# Fitting a helical minibinder to shikimate kinase

This site on Fulvivirga shikimate kinase mixes hydrophobic patches with charged side chains and exposed loop backbone. A binder has to cover the greasy surfaces without stranding polar groups away from water or a partner. Here the task falls to a 65-residue minibinder that meets the enzyme with two helices.

Target sequence: MDLSNRIILIGMPGSGKTTLGKELSEWMNLPFFDLDDLIESKEEKTIQQIFGQEGEDAFREMEASTLEGFCNSHNKFVLAAGGGTPCYYNNLELMNANAKTIYLDVSAEALFERMNKTAVEKRPLFKNENVLDKIKSLIESRRPFYEKAKHRLMSDSISVEDISGILKEESHRK

Starting binder: GPLSPEEAARAEAERIYIAAKEHARLALDLMIFIEKQGPTDEDQATLATLEEIYQYFTKLAEENQ

Structure prediction before any mutation:
């Protein structure tokens, strides 16, 4: 299977999957999709409503089913996957078989800084160091799943040029 | 050409909306993960902080829809 026009971005929420995914799709002239949006459109519910009304197990089944159906019905895409998607079922293996996967590896510290910067009052949202350490630990517990992506960009300032450079480098390795 | 003031404000609102939705989703994911593990008494401060973050960014996203 020629995977050159099938790109999936993975990483924690706030890593830039949506913004960079839209930029990359314009640069490559590929359609952009967001897995959470696909699930919400199919279910006619928000992600929060699905979790609250049907529970996490139901959401993860919907997520895995939607991902598989998407990969089977689309030939060209940039897909932003949900933050938890690679952590469940065989989803990461399916993504690697169907696309060039790119892990946007943004540090927990950068994720917190982005939250504070987005906040209108620009106040620190994290005041308790024990709480901050716990949250950092939880973010890091997902890293082993993400690291199985084909490509990893370890930077707190990832650009579409960084992504395109990796894709060009892959095509010239031989 | 250059964006009008109204077009620039709409673009900024979209940028804030996208970021706020992602920050809210991060907080939600972390709360769900803690709840699945069976939260301890020590986790309650973390859950409270995540709930505040979730509510704040959910409201911010709604304001910029």
């Amino acid at each position: 299977m020629d995977l050159s026009n099938r790109i999936i971005l993975i990483g924690m929420p706030g890593s830039g999957k949506t913004t960079l995914g839209k930029e990359l799709s314009e640069w490559m002239n590929l359609p952009f999709f967001d897995l959470d949006d696909l699930i919400e459109s199919k279910e006619e519910k928000t992600i929060q409503q699905i979790f609250g009304q049907e529970g996490e197990d139901a959401f993860r089944e919907m997520e895995a089913s939607t991902l598989e159906g998407f990969c089977n019905s689309h030939n060209k895409f940039v897909l932003a996957a949900g933050g938890g998607t690679p952590c469940y079922y065989n989803n990461l293996e399916l993504m690697n078989a169907n696309a060039k996967t790119i892990y946007l590896d943004v540090s927990a510290e950068a994720l917190f800084e982005r939250m504070n910067k987005t906040a209108v009052e620009k106040r620190p949202l994290f005041k308790n160091e024990n709480v901050l350490d716990k949250i950092k630990s939880l973010i890091e517990s997902r890293r082993p799943f993400y690291e199985k992506a084909k490509h990893r960009l370890m930077s707190d300032s990832i650009s579409v040029e960084d992504i395109s450079g990796i894709l060009k480098e892959e095509s010239h390795r031989k | 050409g250059p964006l009008s003031p109204e077009e620039a404000a709409r673009a900024e609102a979209e940028r804030i909306y996208i970021a706020a939705k992602e920050h809210a989703r991060l907080a939600l994911d972390l709360m769900i993960f803690i709840e699945k593990q069976g939260p301890t008494d020590e986790d309650q401060a973390t859950l409270a902080t995540l709930e505040e973050i979730y509510q704040y960014f959910t409201k911010l996203a709604e304001e910029n829809q």

All structures and binding effects here come from computation, not from experiment. Each design edits the template, meaning the best binder so far, which is initially the starting one. Edited residues always belong to the binder.

## Design 1: Glu14→Gly, Glu22→Arg, Leu30→Phe, Ala45→Ile

Problem: Glu14 forms a salt bridge with target Lys22, and Glu22 hydrogen-bonds to target Gly14 and Thr18. Leu30 rests on target Leu138 and Ile139, while Ala45 grazes target Val131. Are these edits likely to harm binding?

Solution: Yes, they are predicted to be harmful. Arg22 keeps the bond to target Thr18 and pairs with Asp34, and Phe30 meets target Ile135 and Leu138, but Gly14 and Ile45 make no lasting contact. Glycine may destabilize the first helix, though its effect is not isolated.

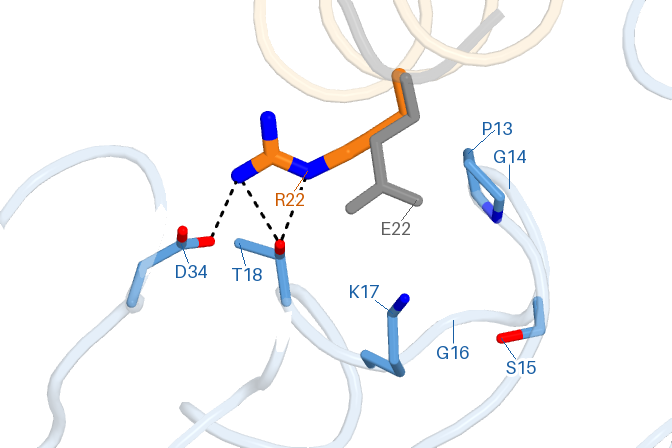
Glu22→Arg near target Gly14, Thr18 and Asp34, with the old side chain gray, the new one orange and target residues blue. Throughout, dashed lines are the polar contacts of just the one model drawn; the text counts only contacts that most of the models share.

## Design 2: Glu22→Arg, Leu30→Phe, Ala45→Val, Phe57→Leu

Problem: Glu22, Leu30 and Ala45 start with the contacts just described, and Phe57 lies against target Met115, Thr118, Ala119 and Leu125. Which should bind more tightly, this design or the template?

Solution: Neither; they look equivalent in the prediction, so the template stays. Arg22 again pairs with target Asp34, Phe30 also reaches target Val131, and Leu57 keeps only target Thr118 and Ala119. The two edits shared with design 1 are tolerable, at least in this company.

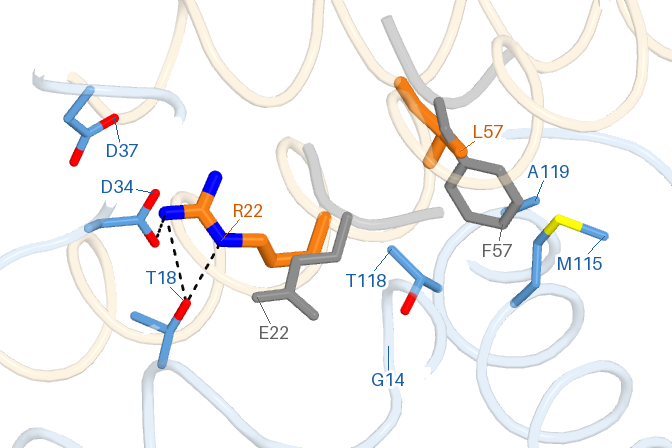
Glu22→Arg and Phe57→Leu with target Thr18, Asp34, Met115, Thr118 and Ala119.

## Design 3: Ile18→Met, Ala20→Pro, Glu22→Asp, Leu50→Arg

Problem: Ile18 touches target Thr18, Ala20 brushes target Thr118, Glu22 bonds to target Gly14 and Thr18, and Leu50 meets target Ile135. Would these edits change binding?

Solution: Yes, it is predicted to weaken. The binder shifts, with Met18 against target Gly14, Arg114 and Met115. Asp22 loses the hydrogen bonds and Arg50 finds no steady partner. A proline within a helix, a shorter acid and a charge replacing a hydrophobic contact could each contribute.

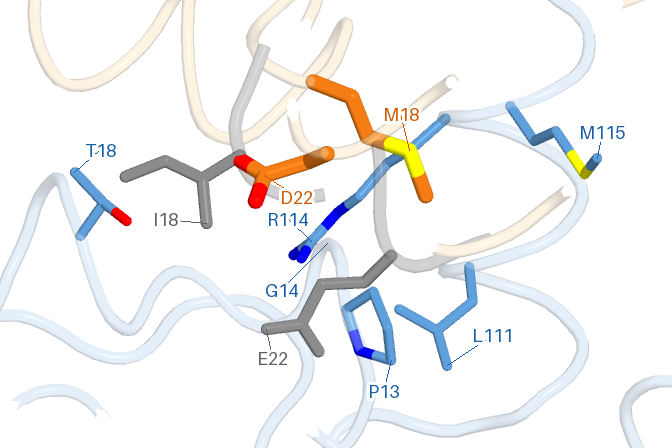
Ile18→Met and Glu22→Asp near target Gly14, Thr18, Arg114 and Met115, with the old binder laid onto the new pose.

## Design 4: Leu26→Trp, Phe33→Ile, Leu50→Ala, Tyr56→Ile

Problem: Leu26 touches target Pro13 and Met115, Phe33 target Leu138, and Leu50 target Ile135. Tyr56 rests on target Ala119 and bonds to the Val120 backbone. Do these edits reduce binding?

Solution: Yes, they reduce predicted binding. Trp26 reaches additional target residues, including Phe112 and Phe126, but the binder moves, Ala50 hardly makes contact and Ile56 disengages. Binder Glu22 also loses its hydrogen bonds. The bulky indole may displace the binder while the smaller side chains loosen its second helix from the target.

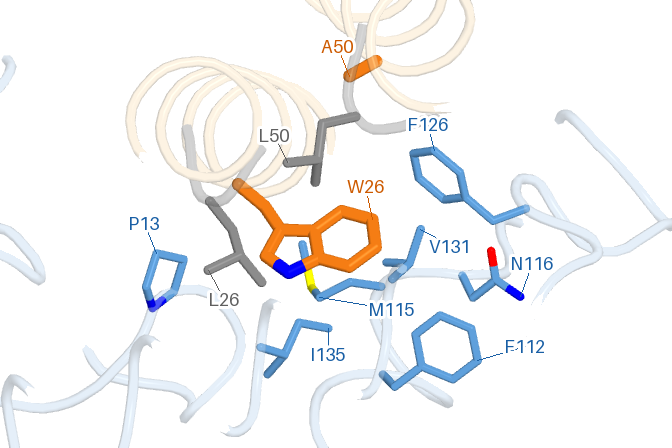
Leu26→Trp and Leu50→Ala among target Pro13, Phe112, Met115, Phe126 and Ile135.

## Design 5: Thr46→Val, Tyr54→Phe

Problem: Thr46 sits against target Val131, Lys134 and Ile135, and Tyr54 both touches and hydrogen-bonds to target Gln48. Is binding worse or better without their hydroxyls?

Solution: Neither; it is predicted to be about unchanged. Val46 keeps the same neighbors, and Phe54 still leans on target Gln48. The lost hydrogen bond seems to be worth little, perhaps because water can replace it.

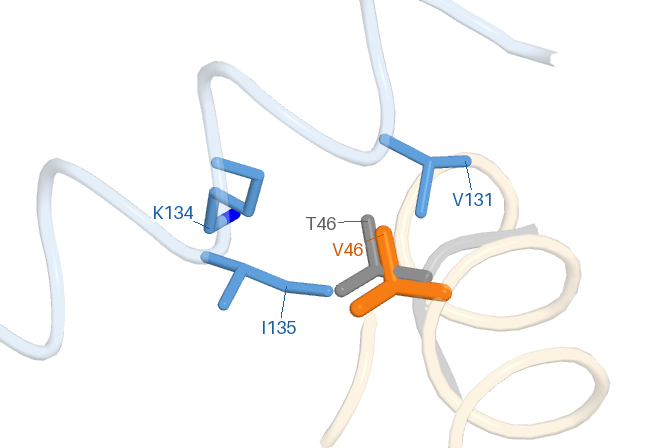
Thr46→Val beside target Val131, Lys134 and Ile135.

## Design 6: Arg25→Ser, Leu60→Gln

Problem: Arg25 touches target Pro13 and Ile47 and pairs with Asp36, but lies near the target's positive Arg60. Leu60 contacts target Thr118. Do these edits undermine what the template does well?

Solution: No, the design keeps pace in the prediction. Ser25 retains only target Pro13, and Gln60 bonds to the backbone of target Thr118. Relief from charge repulsion may offset the lost salt bridge.

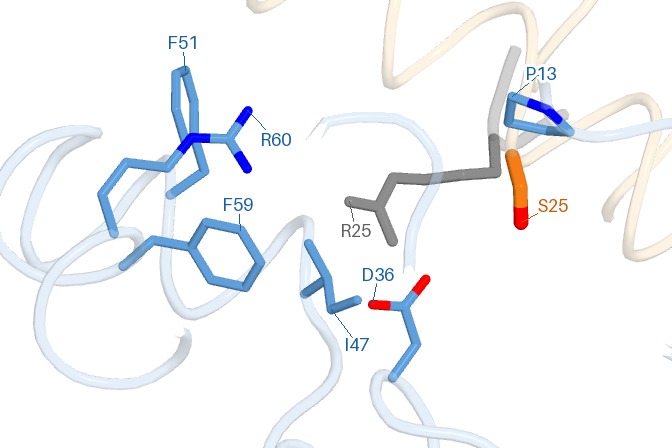
Arg25→Ser with target Pro13, Asp36, Ile47 and Arg60.

## Design 7: Arg25→Leu, Tyr54→Arg

Problem: Arg25 lies near both Asp36 and Arg60 of the target, and Tyr54 bonds to target Gln48. Is replacing them likely to be harmful?

Solution: No, the computed effect is neutral. Leu25 touches target Ile47, while Arg54 preserves both the contact and the hydrogen bond with target Gln48. Both positions appear to accept quite different chemistry.

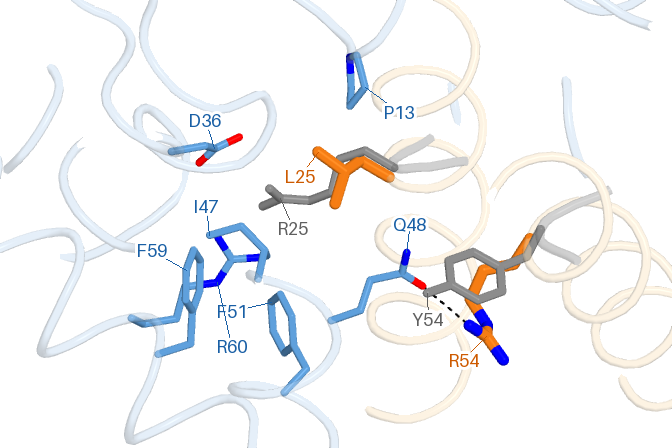
Arg25→Leu and Tyr54→Arg near target Asp36, Ile47, Gln48 and Arg60.

## Design 8: Glu14→Leu, His23→Phe, Arg25→Asn, Glu52→Arg

Problem: Glu14 pairs with target Lys22, and Arg25 with target Asp36. His23 nestles among target Arg114, Met115 and Thr118, bonding to the Arg114 backbone and to Thr118. Glu52 has no steady partner. Which should bind more tightly, this design or the template?

Solution: This design is predicted to, and it becomes the template with all four edits. Phe23 gives up the hydrogen bonds but keeps histidine's neighbors and adds target Gly14. Asn25 touches target Pro13, Arg52 reaches target Leu125, and Leu14 makes no lasting contact. A nonpolar ring may suit the surface around target Met115, but no edit can be credited alone.

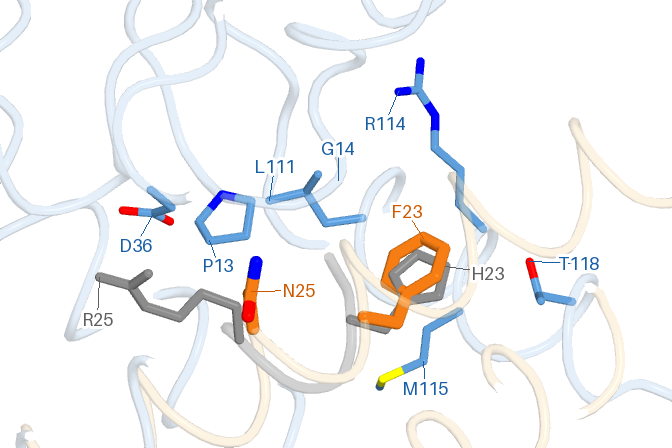
His23→Phe and Arg25→Asn with target Pro13, Gly14, Asp36, Arg114, Met115 and Thr118.

## Design 9: Leu26→Glu, Lys36→Arg

Problem: In the new template, Leu26 rests on target Pro13, while Lys36 pairs with target Glu56 and bonds to Tyr88. Would the edited binder hold the target any differently?

Solution: Yes, more weakly, according to the prediction. Arg36 keeps both of lysine's interactions, whereas Glu26 sits against target Pro13 and Met115. The likelier cost is stripping water from a carboxylate in nonpolar surroundings.

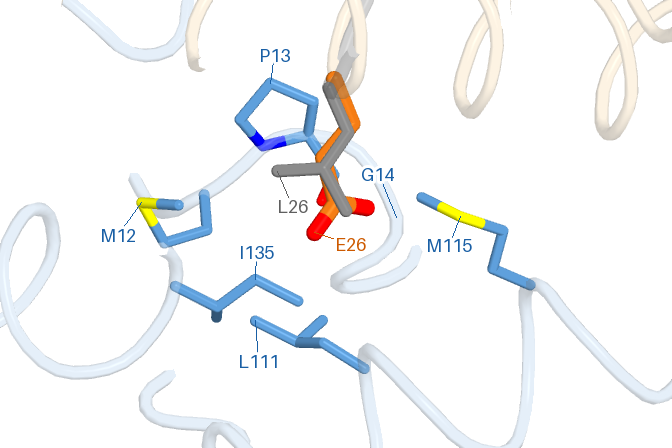
Leu26→Glu among target Pro13, Leu111 and Met115.

## Design 10: Phe33→Glu, Asp43→Glu, Thr49→Val, Ile53→Val

Problem: Phe33 covers target Ser137 and Leu138, and Asp43 pairs with target Lys134. Thr49 skims target Leu125, Asn128 and Val131, and Ile53 meets target Phe126. Do these edits reduce binding?

Solution: No, predicted binding holds. Glu33 still touches target Leu138, Glu43 keeps the salt bridge, Val49 remains marginal and Val53 stays on target Phe126. Keeping the main partners probably explains the tie.

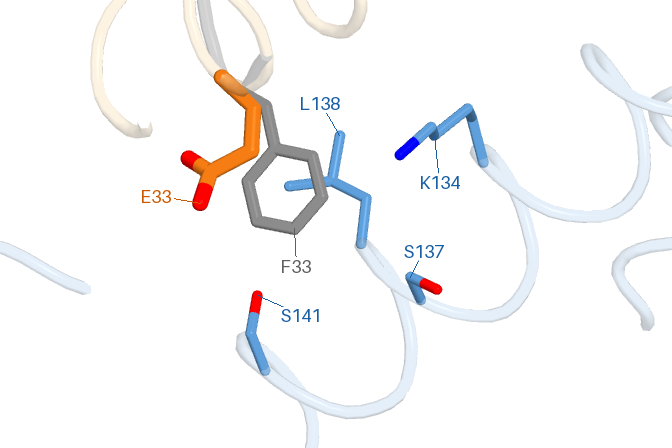
Phe33→Glu beside target Ser137, Leu138 and Ser141.

## Design 11: Ala11→Ile, Phe33→Glu, Thr49→Val, Ile53→Met

Problem: Ala11 has no steady contact, and Phe33, Thr49 and Ile53 start as in design 10. Is binding worse or better with these edits?

Solution: Neither; the prediction is about level. Val49 now settles against target Leu125, and Met53 spans target Met115, Phe126 and Val131. Glu33 loses target Ser137, and Ile11 remains free. The added contacts may be worth little, or may be offset at position 33.

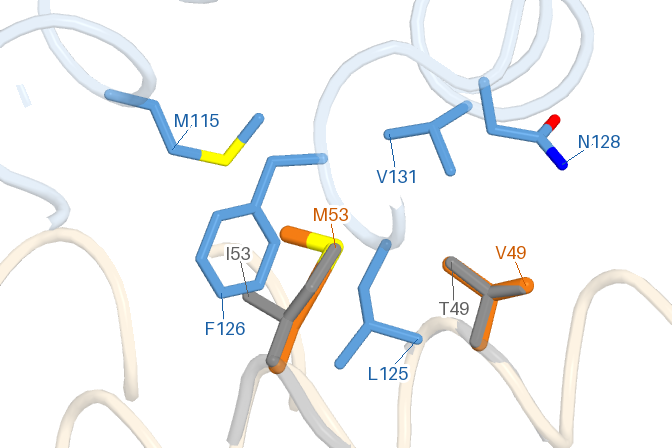
Ile53→Met and Thr49→Val with target Met115, Leu125, Phe126 and Val131.

## Design 12: Glu22→Leu, Phe23→Leu, Phe57→Ile, Leu60→Lys

Problem: Glu22 bonds to target Gly14 and Thr18. Phe23 and Phe57 both press on target Met115 and Thr118, and Leu60 grazes the latter. Do these edits undermine the template's hold?

Solution: Yes, predicted binding falls sharply. Leu22 touches target Thr18 without hydrogen bonds, Leu23 loses target Gly14, Ile57 only brushes target Thr118, and Lys60 has no steady partner. Removing a polar anchor and two rings together probably weakens neighboring parts of the interface at once.

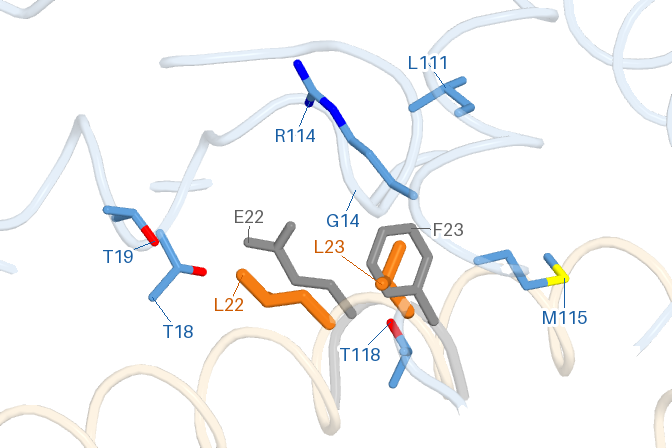
Phe23→Leu and Glu22→Leu near target Gly14, Thr18, Arg114, Met115 and Thr118.

## Design 13: Phe33→Gln, Leu60→Val

Problem: Phe33 lies over target Ser137 and Leu138, and Leu60 just reaches target Thr118. Are these edits likely to hurt binding?

Solution: Yes, the predicted loss is large. Gln33 hydrogen-bonds to target Ser141, Arg142 and the Leu138 backbone, and Val60 grazes target Val120. Nearby, binder Leu30 loses target Lys134 and Ile135. New hydrogen bonds may not repay disturbed packing, but since Glu33 is tolerated in designs 10 and 11, the contacts do not explain so large a drop.

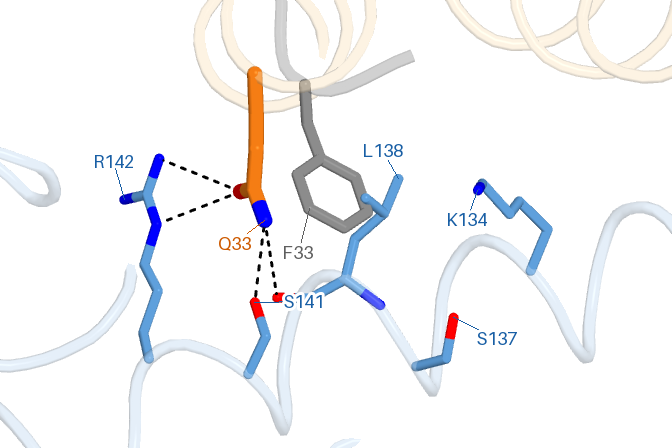
Phe33→Gln with target Ser137, Leu138, Ser141 and Arg142.

## Design 14: Ile18→Arg, Ala19→Pro, Leu26→Glu, Leu30→Ile

Problem: Ile18 touches target Thr18, Ala19 skims target Thr118, Leu26 meets target Pro13, and Leu30 covers target Lys134, Ile135 and Leu138. Which should bind more tightly, this design or the template?

Solution: The template, by prediction. Arg18 approaches the like charge of target Lys22, Glu26 lies among target Pro13, Leu111 and Met115, and Ile30 loses target Leu138. Pro19 may also distort the helix. Any of these could contribute, and Glu26 echoes design 9.

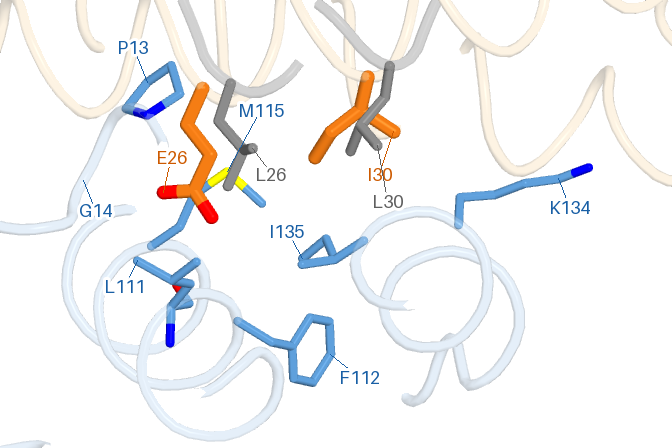
Leu26→Glu and Leu30→Ile among target Pro13, Leu111, Met115, Lys134 and Ile135.

## Design 15: Leu26→Asn, Phe33→Leu, Ile53→Met, Gln55→Glu

Problem: Leu26 contacts target Pro13, Phe33 target Ser137 and Leu138, and Ile53 target Phe126. Gln55 brushes target Gln48. Would these edits alter binding?

Solution: Yes, it is predicted to be far weaker. Asn26 bonds to the backbone of target Pro13 and touches Met115, Leu33 keeps only target Leu138, and Glu55 is unengaged. Met53 repeats its contacts from design 11, where binding is predicted to hold. A polar group at position 26 is again a plausible cause, though not an isolated one.

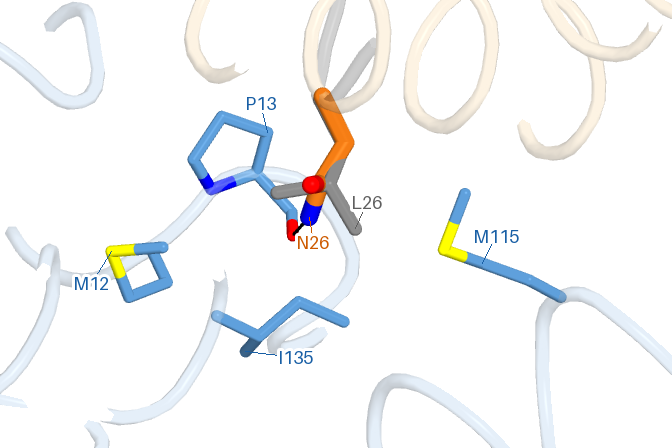
Leu26→Asn beside target Met12, Pro13, Met115 and Ile135.

## Design 16: Thr49→Ile, Tyr54→Phe

Problem: Thr49 lightly touches target Leu125, Asn128 and Val131, and Tyr54 bonds to target Gln48. Do these edits reduce binding?

Solution: No, they increase predicted binding, and both enter the template. Ile49 makes steady contact with target Leu125 and Asn128, Phe54 stays on target Gln48, and binder Phe33 gains target Ser141. Phe54 and Val49 each appear in earlier ties, so isoleucine's extra nonpolar reach may be what helps, although the accompanying edits differ.

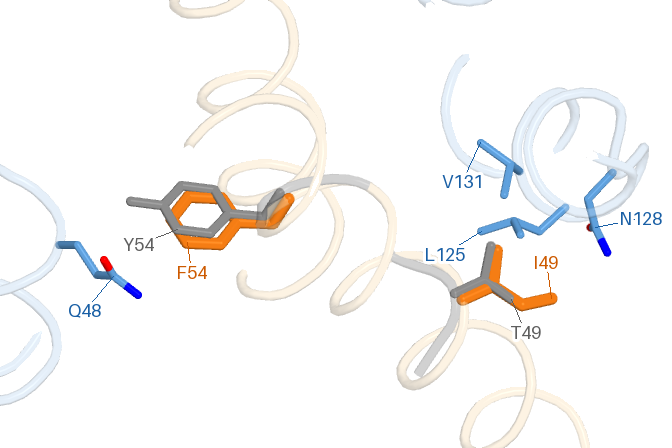
Thr49→Ile and Tyr54→Phe with target Gln48, Leu125, Asn128 and Val131.

## Design 17: Asp29→Trp, Ile32→Met

Problem: Asp29 forms a salt bridge with target Arg142, and Ile32 leans on target Phe51. Is binding worse or better with these edits?

Solution: Neither; computed binding is essentially unchanged. Trp29 lies against target Phe51, Phe59 and Arg60, and Met32 against target Phe51 and Glu56. The new packing may roughly repay the lost salt bridge.

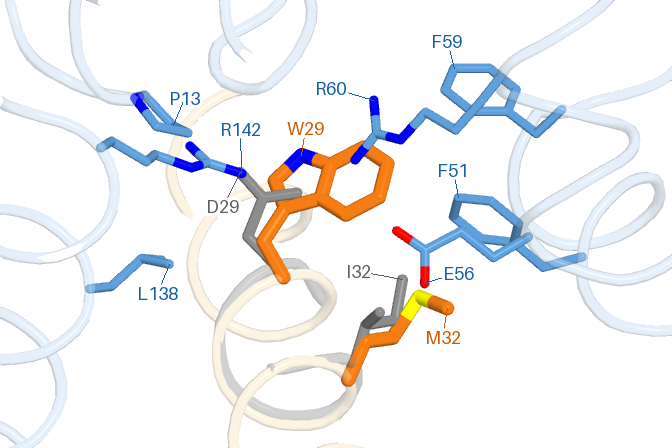
Asp29→Trp and Ile32→Met near target Phe51, Glu56, Phe59, Arg60 and Arg142.

## Design 18: Leu26→Phe, Arg52→Lys

Problem: Leu26 touches target Pro13, and Arg52 rests on target Leu125 near the target's positive Arg123. Do these edits undermine what the template does well?

Solution: No, the design is predicted to keep pace, and the template stays. Phe26 contacts target Met12, Pro13, Leu111, Met115 and Ile135, but Lys52 disengages and binder Ile49 loses target Leu125. The pocket seems to accept a larger nonpolar group, with any gain perhaps cancelled elsewhere.

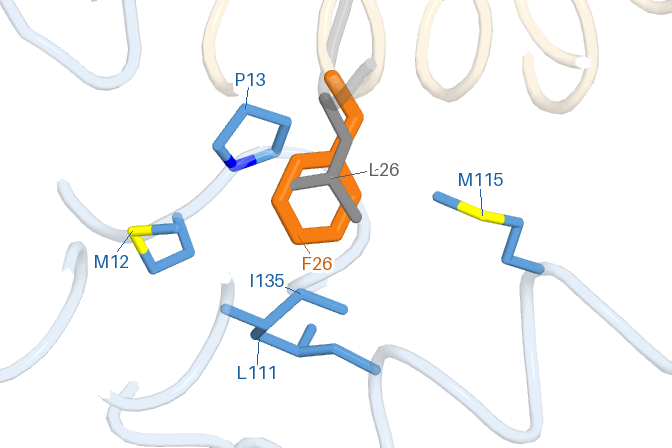
Leu26→Phe among target Met12, Pro13, Leu111, Met115 and Ile135.

## The final binder

Design 16 is the best overall and is predicted to bind far better than the start. It carries Glu14→Leu, His23→Phe, Arg25→Asn, Thr49→Ile, Glu52→Arg and Tyr54→Phe.

Final sequence: GPLSPEEAARAEALRIYIAAKEFANLALDLMIFIEKQGPTDEDQATLAILERIFQYFTKLAEENQ

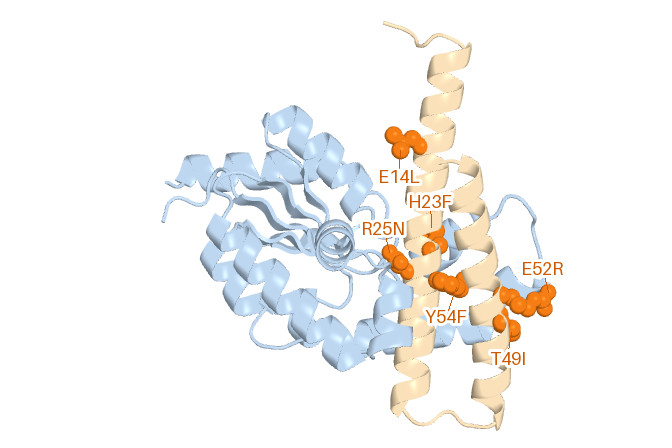
The whole final complex, with the target pale blue, the binder pale orange and side chains that differ from the start as orange spheres.

## What this target wants

The predictions favor a broad nonpolar face across both helices. Binder Phe23 and Phe57 cover target Met115 and Thr118, binder Leu30 and Phe33 cover the helix around target Leu138, and binder Ile49 and Ile53 meet target Leu125 and Phe126. Position 26, against target Pro13, fares best with leucine or phenylalanine.

The favored design also keeps polar anchors: Glu22 to target Gly14 and Thr18, Lys36 to target Glu56 and Tyr88, an acid at 43 to target Lys134, and Tyr56 to the backbone around target Val120. Binder positions 25, 29 and 54 appear more permissive.

The predictions disfavor designs that put a polar side chain at 26, introduce proline or glycine into the first helix, or strip Glu22 and the rings at 23 and 57 together. They also disfavor Gln33 combined with Val60. These lessons come from combined edits, and they show that extra contacts or hydrogen bonds alone do not ensure tighter predicted binding.